Designing a minibinder against ribosomal protein bS16

The site on small ribosomal subunit protein bS16 from Bacteroidota posed a mixed chemical problem. Aromatic and aliphatic side chains lay among lysines and arginines, so a 72-residue helical minibinder had to cover nonpolar surface while accommodating the charged groups around it. All structures and binding outcomes here were computed, with no affinity measurements behind them.

Target sequence: MSAKIRLQRHGSKKRPFYFIVVADSRSPRDGKFIQKLGTYNPLTVPATIQLDRQKALEWLSKGATPTDTVRRILSFKGVLYLKHLLRGVKLGLFDDATAMEKFTKWSAEHDAQVRKRQEEASRQRRSRRPMPGRRPEKRAEGSGSEG

Starting binder sequence: SNKDEFLDFMEARGLDADDEDEYALGAIAFLTEELDDDAMDAFGELDDGDDDDDESIRRKFERVLEEKDANQ

Modelled complex:
């Protein structure tokens, strides 16, 4: 029995979103699955990805094969990098604490780059021409840690 | 063309079309928001298939866009 990790479409045509699921490779894409690992909502800006990294790692270690799109999501959320770091720990290249430090640093730099690009796109929309029907996203005061 | 529309879609959302991960996120979003179920199904079949020759998500998605252009 081979397991795949793939996106499963949910919601309606007006509110689509995706589950990131582990399913039998013979199951229909939008049918029964074994386990939900997270969600991907493409409608938010920036797109929202919720992913249980530990469960994803466990399934990868069991030989579950991600589709190309899921592999990119796993890469984007750092699961593949974390897998690489944990391999380094297993080989004795560094300990768990160092692996966690490397991952935290990567994650912070990654999030900053994503945020920078989103802010640049929002600034361009305001300075060129607005998108039809929707204004560029407003920035709240204290865009740091405040909601 | 749909490829031009996709690149505009990526720019409007601040997604880096040169980044393979962001390209994939944008491709899914574009298929979902701007195209139709036939395009998403066609892409899903390519994404779900076993690779005979290591075809990338870029080439799979571009194939879908080219087919949509040809049918317009």
């Amino acid at each position: 029995m081979s397991a795949k990790i793939r996106l499963q479409r949910h919601g309606s045509k007006k509110r689509p979103f995706y589950f990131i699921v582990v399913a039998d490779s013979r199951s229909p894409r939008d049918g029964k699955f074994i386990q939900k690992l997270g969600t991907y909502n493409p409608l938010t800006v920036p797109a929202t990805i919720q992913l249980d990294r530990q469960k994803a790692l466990e399934w990868l270690s069991k030989g579950a094969t991600p589709t190309d799109t899921v592999r990119r999501i796993l890469s984007f959320k750092g699961v593949l990098y974390l897998k690489h770091l944990l391999r380094g720990v297993k080989l004795g290249l560094f300990d768990d604490a160092t692996a966690m430090e490397k991952f935290t640093k990567w994650s912070a730099e990654h999030d900053a780059q994503v945020r920078k690009r989103q802010e640049e796109a929002s600034r361009q929309r305001r300075s060129r021409r607005p998108m039809p029907g929707r204004r560029p996203e407003k920035r709240a005061e204290g865009s740091g840690s405040e909601g | 063309s749909n490829k031009d529309e996709f690149l505009d879609f990526m720019e409007a959302r601040g997604l880096d079309a040169d980044d393979e991960d962001e390209y994939a996120l944008g491709a899914i979003a574009f298929l979902t928001e701007e195209l139709d179920d036939d395009a998403m199904d066609a892409f899903g079949e390519l994404d779900d298939g076993d690779d005979d020759d290591d075809e990338s998500i870029r080439r799979k998605f571009e194939r879908v866009l080219e087919e949509k252009d040809a049918n317009q």

At the start, the binder's second helix lay against target Y18, Y40, R72 and F76, and its third helix offered carboxylates to several basic target residues. Each design was made from, and compared with, the best one so far, called the parent. All mutations were in the binder.

The I28L+D41Q design was predicted to bind the target worse than the parent. In the second helix, binder I28 had contacted target L7, Y18, Y40 and T69, and leucine kept all but Y18. Binder position 41 only grazed target R9 and R29 before and after. Contacts from binder A12 to target R125 and binder F43 to target T69 also disappeared, leaving no single clear cause.

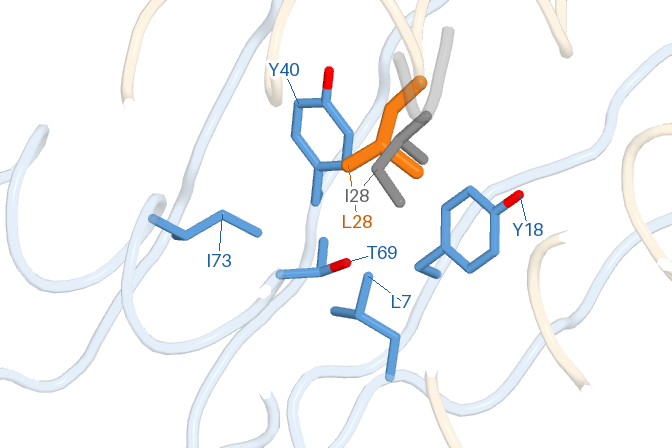
I28L beside target L7, Y18, Y40 and T69, with the old side chain gray, the new one orange and target residues blue. Each close-up shows one of several predicted models, with close polar atoms joined by dashes; some don't hold up in repeat predictions, and the text doesn't count them.

With A12D+T32N, predicted recognition of the target was better, and this design became the parent. In the first helix, binder D12 lay against target R125, where alanine had made a backbone hydrogen bond. In the second, binder N32 preserved threonine's contact with target P16 and hydrogen bond to target Y18. Binder M40 and I57 also reached target R9 and R72, respectively, although binder D48 lost its salt bridge to target K4. A carboxylate near an arginine plausibly helped, but neither mutation was tested alone.

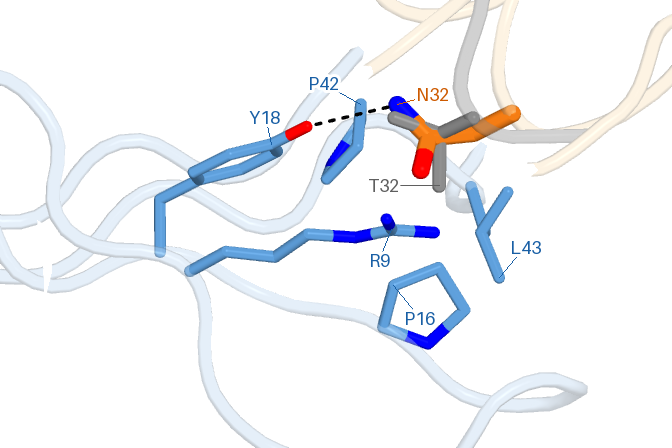
T32N among target P16, Y18, P42 and L43.

Compared with the parent, the binder carrying D47Q+D48K showed a large loss of predicted affinity. In the third helix, binder D47 had hydrogen-bonded to target T67 and T69 and the backbone of target D68 and T69, while binder D48 formed a salt bridge with target R6. The variant could not be placed reliably. Glutamine was perhaps too long for that compact network, and lysine may have been repelled by the basic patch.

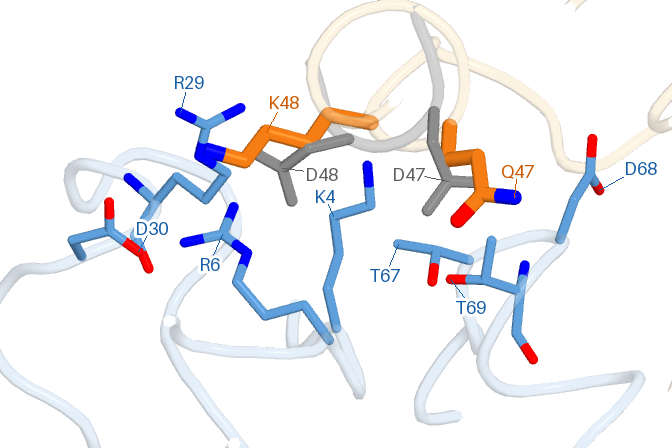
D47Q+D48K laid onto the parent's pose, near target K4, R6, T67, D68 and T69.

The computed effect of R13V+D21F+G44E was much weaker binding. In the second helix, binder D21 had formed a salt bridge with target R72 and hydrogen bonds to target S75 and the F76 backbone. Binder R13 had engaged the target loop around V45, and the backbone of binder G44 had bonded to target R29. A phenyl ring cannot replace aspartate's polar interactions, but without a trustworthy pose, any of the mutations could have been responsible.

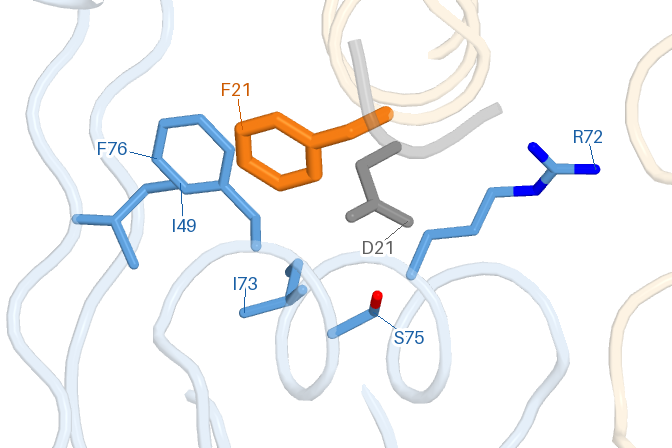
D21F beside target R72, S75 and F76.

The G14Y+F43S+D47T design, set against the parent, was a far weaker binder in prediction. Binder G14, in the loop after the first helix, had made a backbone hydrogen bond to target R117, and binder F43 and D47 had both rested against target T69. No dependable pose emerged. As with glutamine, losing the carboxylate at binder position 47 was a plausible cause, though again not an isolated one.

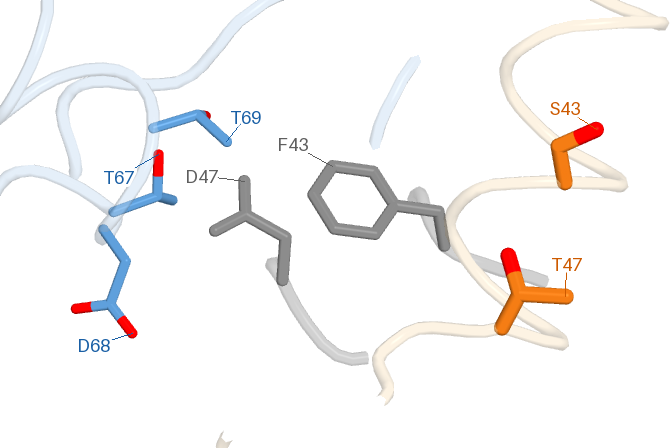
F43S+D47T laid onto the parent's pose, near target T67, D68 and T69.

The L15Y+I28V+G44M design was predicted to be a better binder and became the parent. In the third helix, binder M44 lay against target L7, Y18 and R29, where glycine had offered only a backbone hydrogen bond to R29. The smaller binder V28 kept target Y40 and P42 but gave up Y18 and T69, while binder Y15 brushed the target loop around T44. Methionine may have covered nonpolar surface that valine left open, but the gain belonged to the combination.

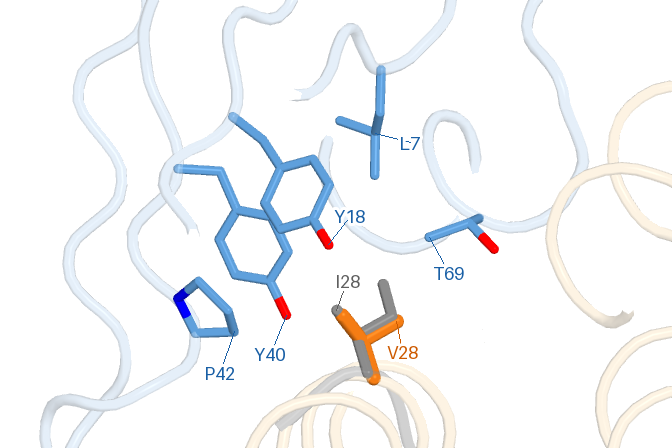
I28V among target L7, Y18, Y40, P42 and T69.

In the G14E+Y15V+D52N design, modelled recognition of the target was much poorer. All three were loop positions: binder G14 and Y15 had only skimmed the target, and binder D52 had no stable contact. Those contacts did not explain the result, and the variant's placement was uncertain. Losing glycine beside a new beta-branched residue might have restricted the loop's shape.

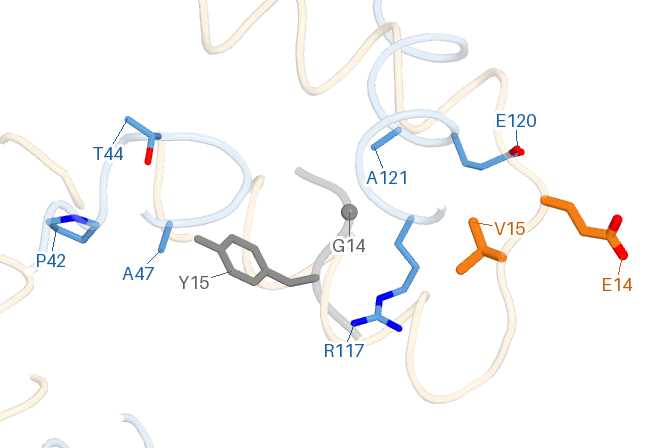
G14E+Y15V laid onto the parent's pose, near target P42, T44, A47, R117 and A121.

Relative to the parent, the binder carrying R13T+D41Y lost predicted affinity. Binder T13 still touched target V45 and removed a positive charge from near target R125. Binder D41, however, had formed salt bridges with target R9 and R29, whereas tyrosine scarcely reached R9. The lost charge pairing may have outweighed any relief of repulsion, although replacing the arginine could also have been costly.

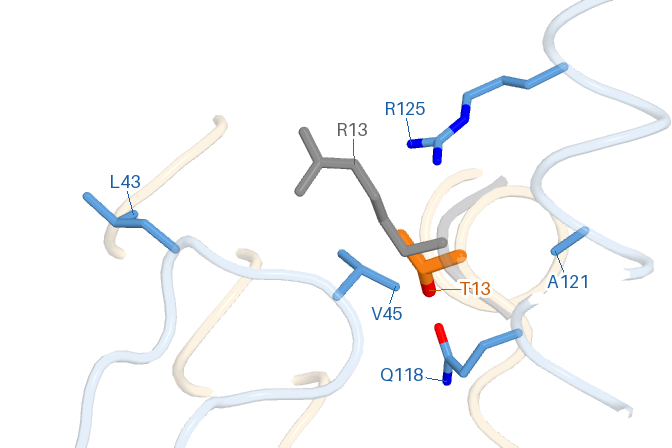
R13T near target V45, Q118 and R125.

The expected effect of D53E+K60Y was binding neither stronger nor weaker, so the parent stayed. Binder position 53, in a loop, made no lasting target contact with either side chain. In the fourth helix, binder Y60 replaced lysine's salt bridge to target D68 with a hydrogen bond, suggesting that a neutral donor could serve there.

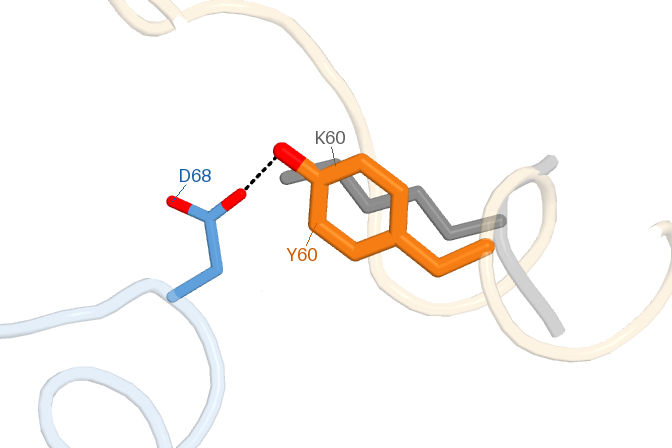
K60Y beside target D68.

The E45F design, set against the parent, was predicted to be a far weaker binder. In the third helix, binder E45 had formed a salt bridge with target R29, and the variant had no well-defined pose. This single change suggested that the position suited a carboxylate much better than a bulky nonpolar ring.

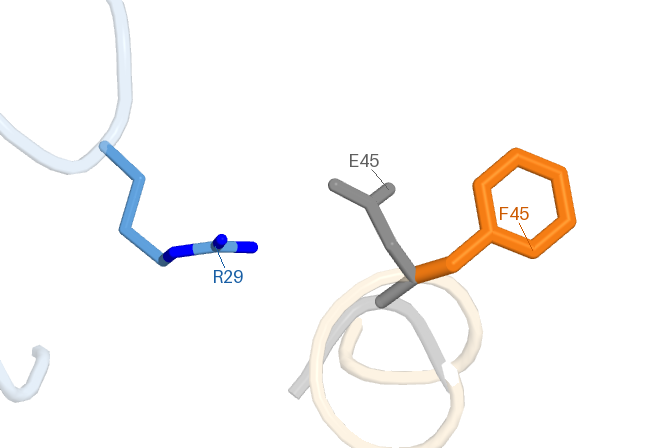
E45F laid onto the parent's pose, beside target R29.

The L25I design was modelled as a better binder of the target and became the parent. In the second helix, binder L25 had nestled against target Y40, I49 and F76. Isoleucine kept the latter two and met Y40 through a backbone hydrogen bond instead. The backbones of binder R13 and G14 gained hydrogen bonds to target Q118, and binder Y15 settled against target P46, although binder D41 lost its salt bridge to target R29. Moving the side-chain branch may have seated the helix and its preceding loop more favorably.

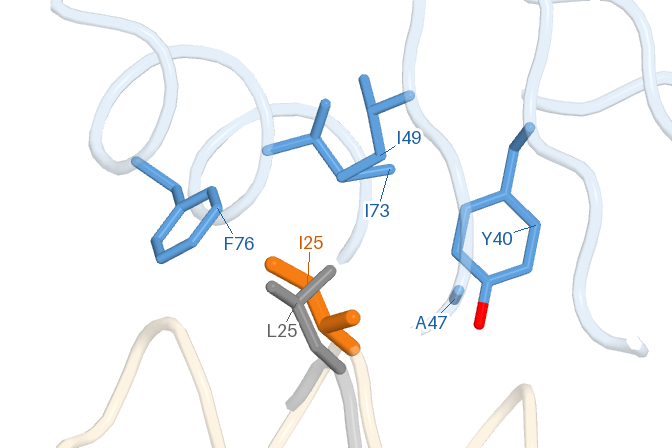
L25I among target Y40, I49, I73 and F76.

With E5D+R13N, predicted recognition was much poorer. Binder position 5, in the first helix, had no persistent target contact before or after. Binder N13 still touched target V45, but both it and binder G14 lost their backbone hydrogen bonds to target Q118. Either mutation might have disturbed the positioning of this helix end.

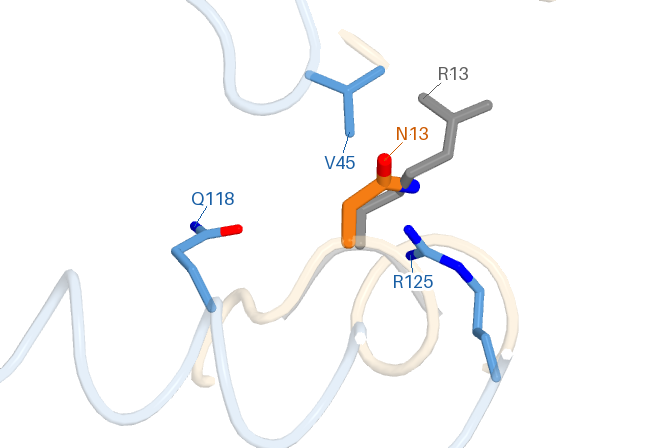
R13N near target V45, Q118 and R125.

Compared with the parent, the binder carrying R13Y+Y15L+E45D showed a large loss of computed affinity. Binder Y13 kept arginine's contacts, and binder D45 formed a salt bridge with target R29, which glutamate had only grazed in this parent. Binder L15 lost tyrosine's contact with target P46 and hydrogen bond to the target A47 backbone. Links from binder D16 to target R117 and binder A29 to target Y40 also went. The contacts pointed toward position 15 without isolating it.

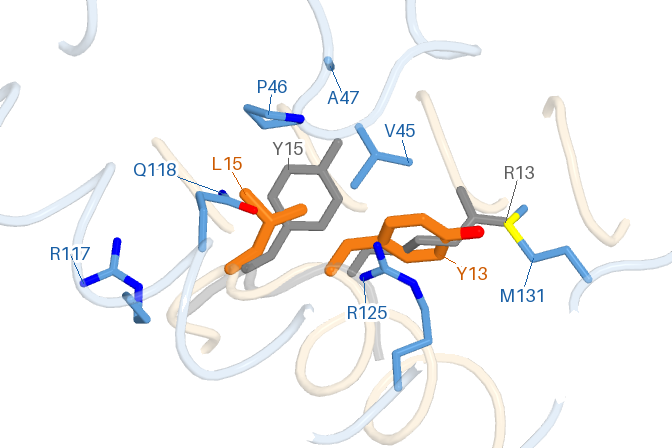
R13Y+Y15L near target V45, P46, A47 and Q118.

The predicted effect of D37P was much weaker binding. Early in the third helix, binder D37 had formed salt bridges with target R9 and K13, while proline made only glancing contact with K13. The pose shifted, and hydrogen bonds to target Q118 and the F76 backbone were lost. The aspartate probably helped hold the binder in register, though proline's backbone constraint may also have contributed.

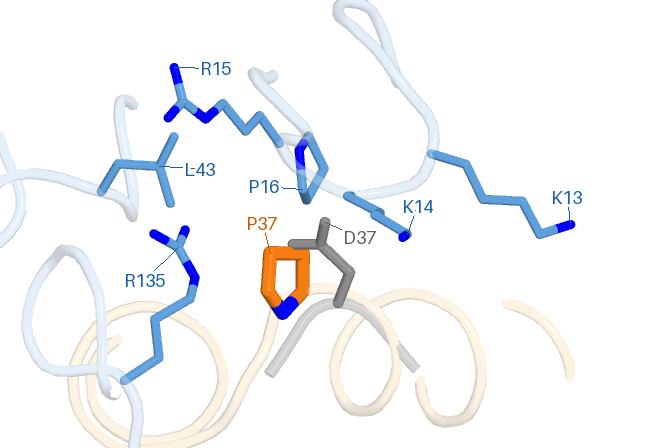
D37P near target K13, K14 and P16, with the parent laid onto the new pose.

The E20D design, set against the parent, was computed to be a far weaker binder. In the second helix, both side chains lay against target R72, so the local contact did not explain the loss. Farther away, binder D12, R13 and G14 lost their backbone hydrogen bonds to target R125 and Q118. Shortening the side chain by one methylene may have altered how that neighboring segment sat.

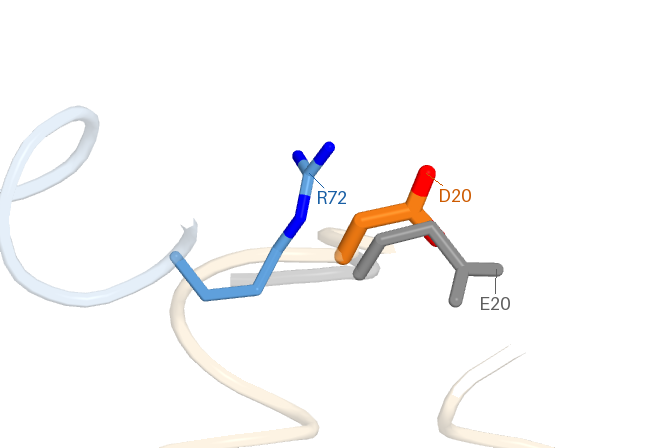
E20D beside target R72.

The E22G+E33D+I57V design was predicted to bind the target far worse than the parent. Binder E22 had contacted target F76 and paired with target R117, binder E33 had brushed target L43, and binder I57 had rested on target D68 and T69. The variant could not be positioned with confidence. Glycine removed a charge and may have loosened the second helix, while valine offered less nonpolar surface, but these effects could not be separated.

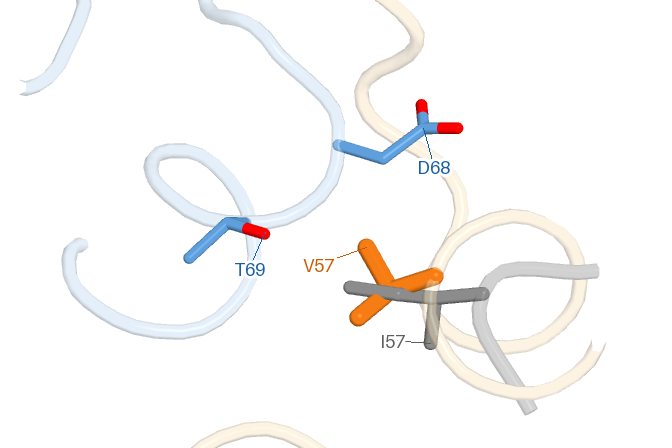
I57V laid onto the parent's pose, near target D68 and T69.

The best design overall carried A12D+L15Y+L25I+I28V+T32N+G44M. It was predicted to bind far better than the starting binder, with a confidently modelled interface.

Final binder sequence: SNKDEFLDFMEDRGYDADDEDEYAIGAVAFLNEELDDDAMDAFMELDDGDDDDDESIRRKFERVLEEKDANQ

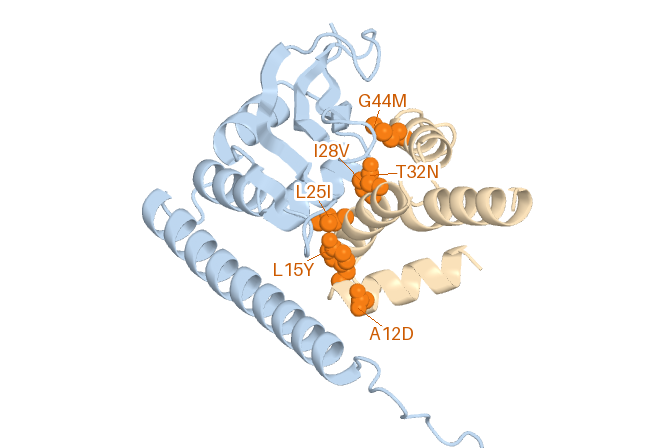
The final complex, with the target pale blue, the binder pale orange and side chains that differ from the start as orange spheres.

The predictions favored a nonpolar center ringed by acidic residues. In the center, binder I25 met target I49 and F76, binder V28 met target Y40, and binder M44 met target L7 and R29, with binder N32 hydrogen-bonding to target Y18. Only isoleucine at position 25 was shown to help on its own. Around them, the favored binder kept D21 at target R72 and S75, E22 at target R117, D37 at target R9 and K13, E45 near target R29, D47 at target T67 to T69, and D48 at target K4. Binder residues 12 to 15, as aspartate, arginine, glycine and tyrosine, engaged target V45 to A47, Q118 and R125.

The predictions argued against replacing those carboxylates with nonpolar or basic side chains, putting proline at binder position 37, or shortening binder E20. Every design that replaced binder R13 or G14 also fared worse, though always alongside other mutations. Binder positions 53 and 60 appeared more forgiving, accepting glutamate and tyrosine together with little change in predicted binding.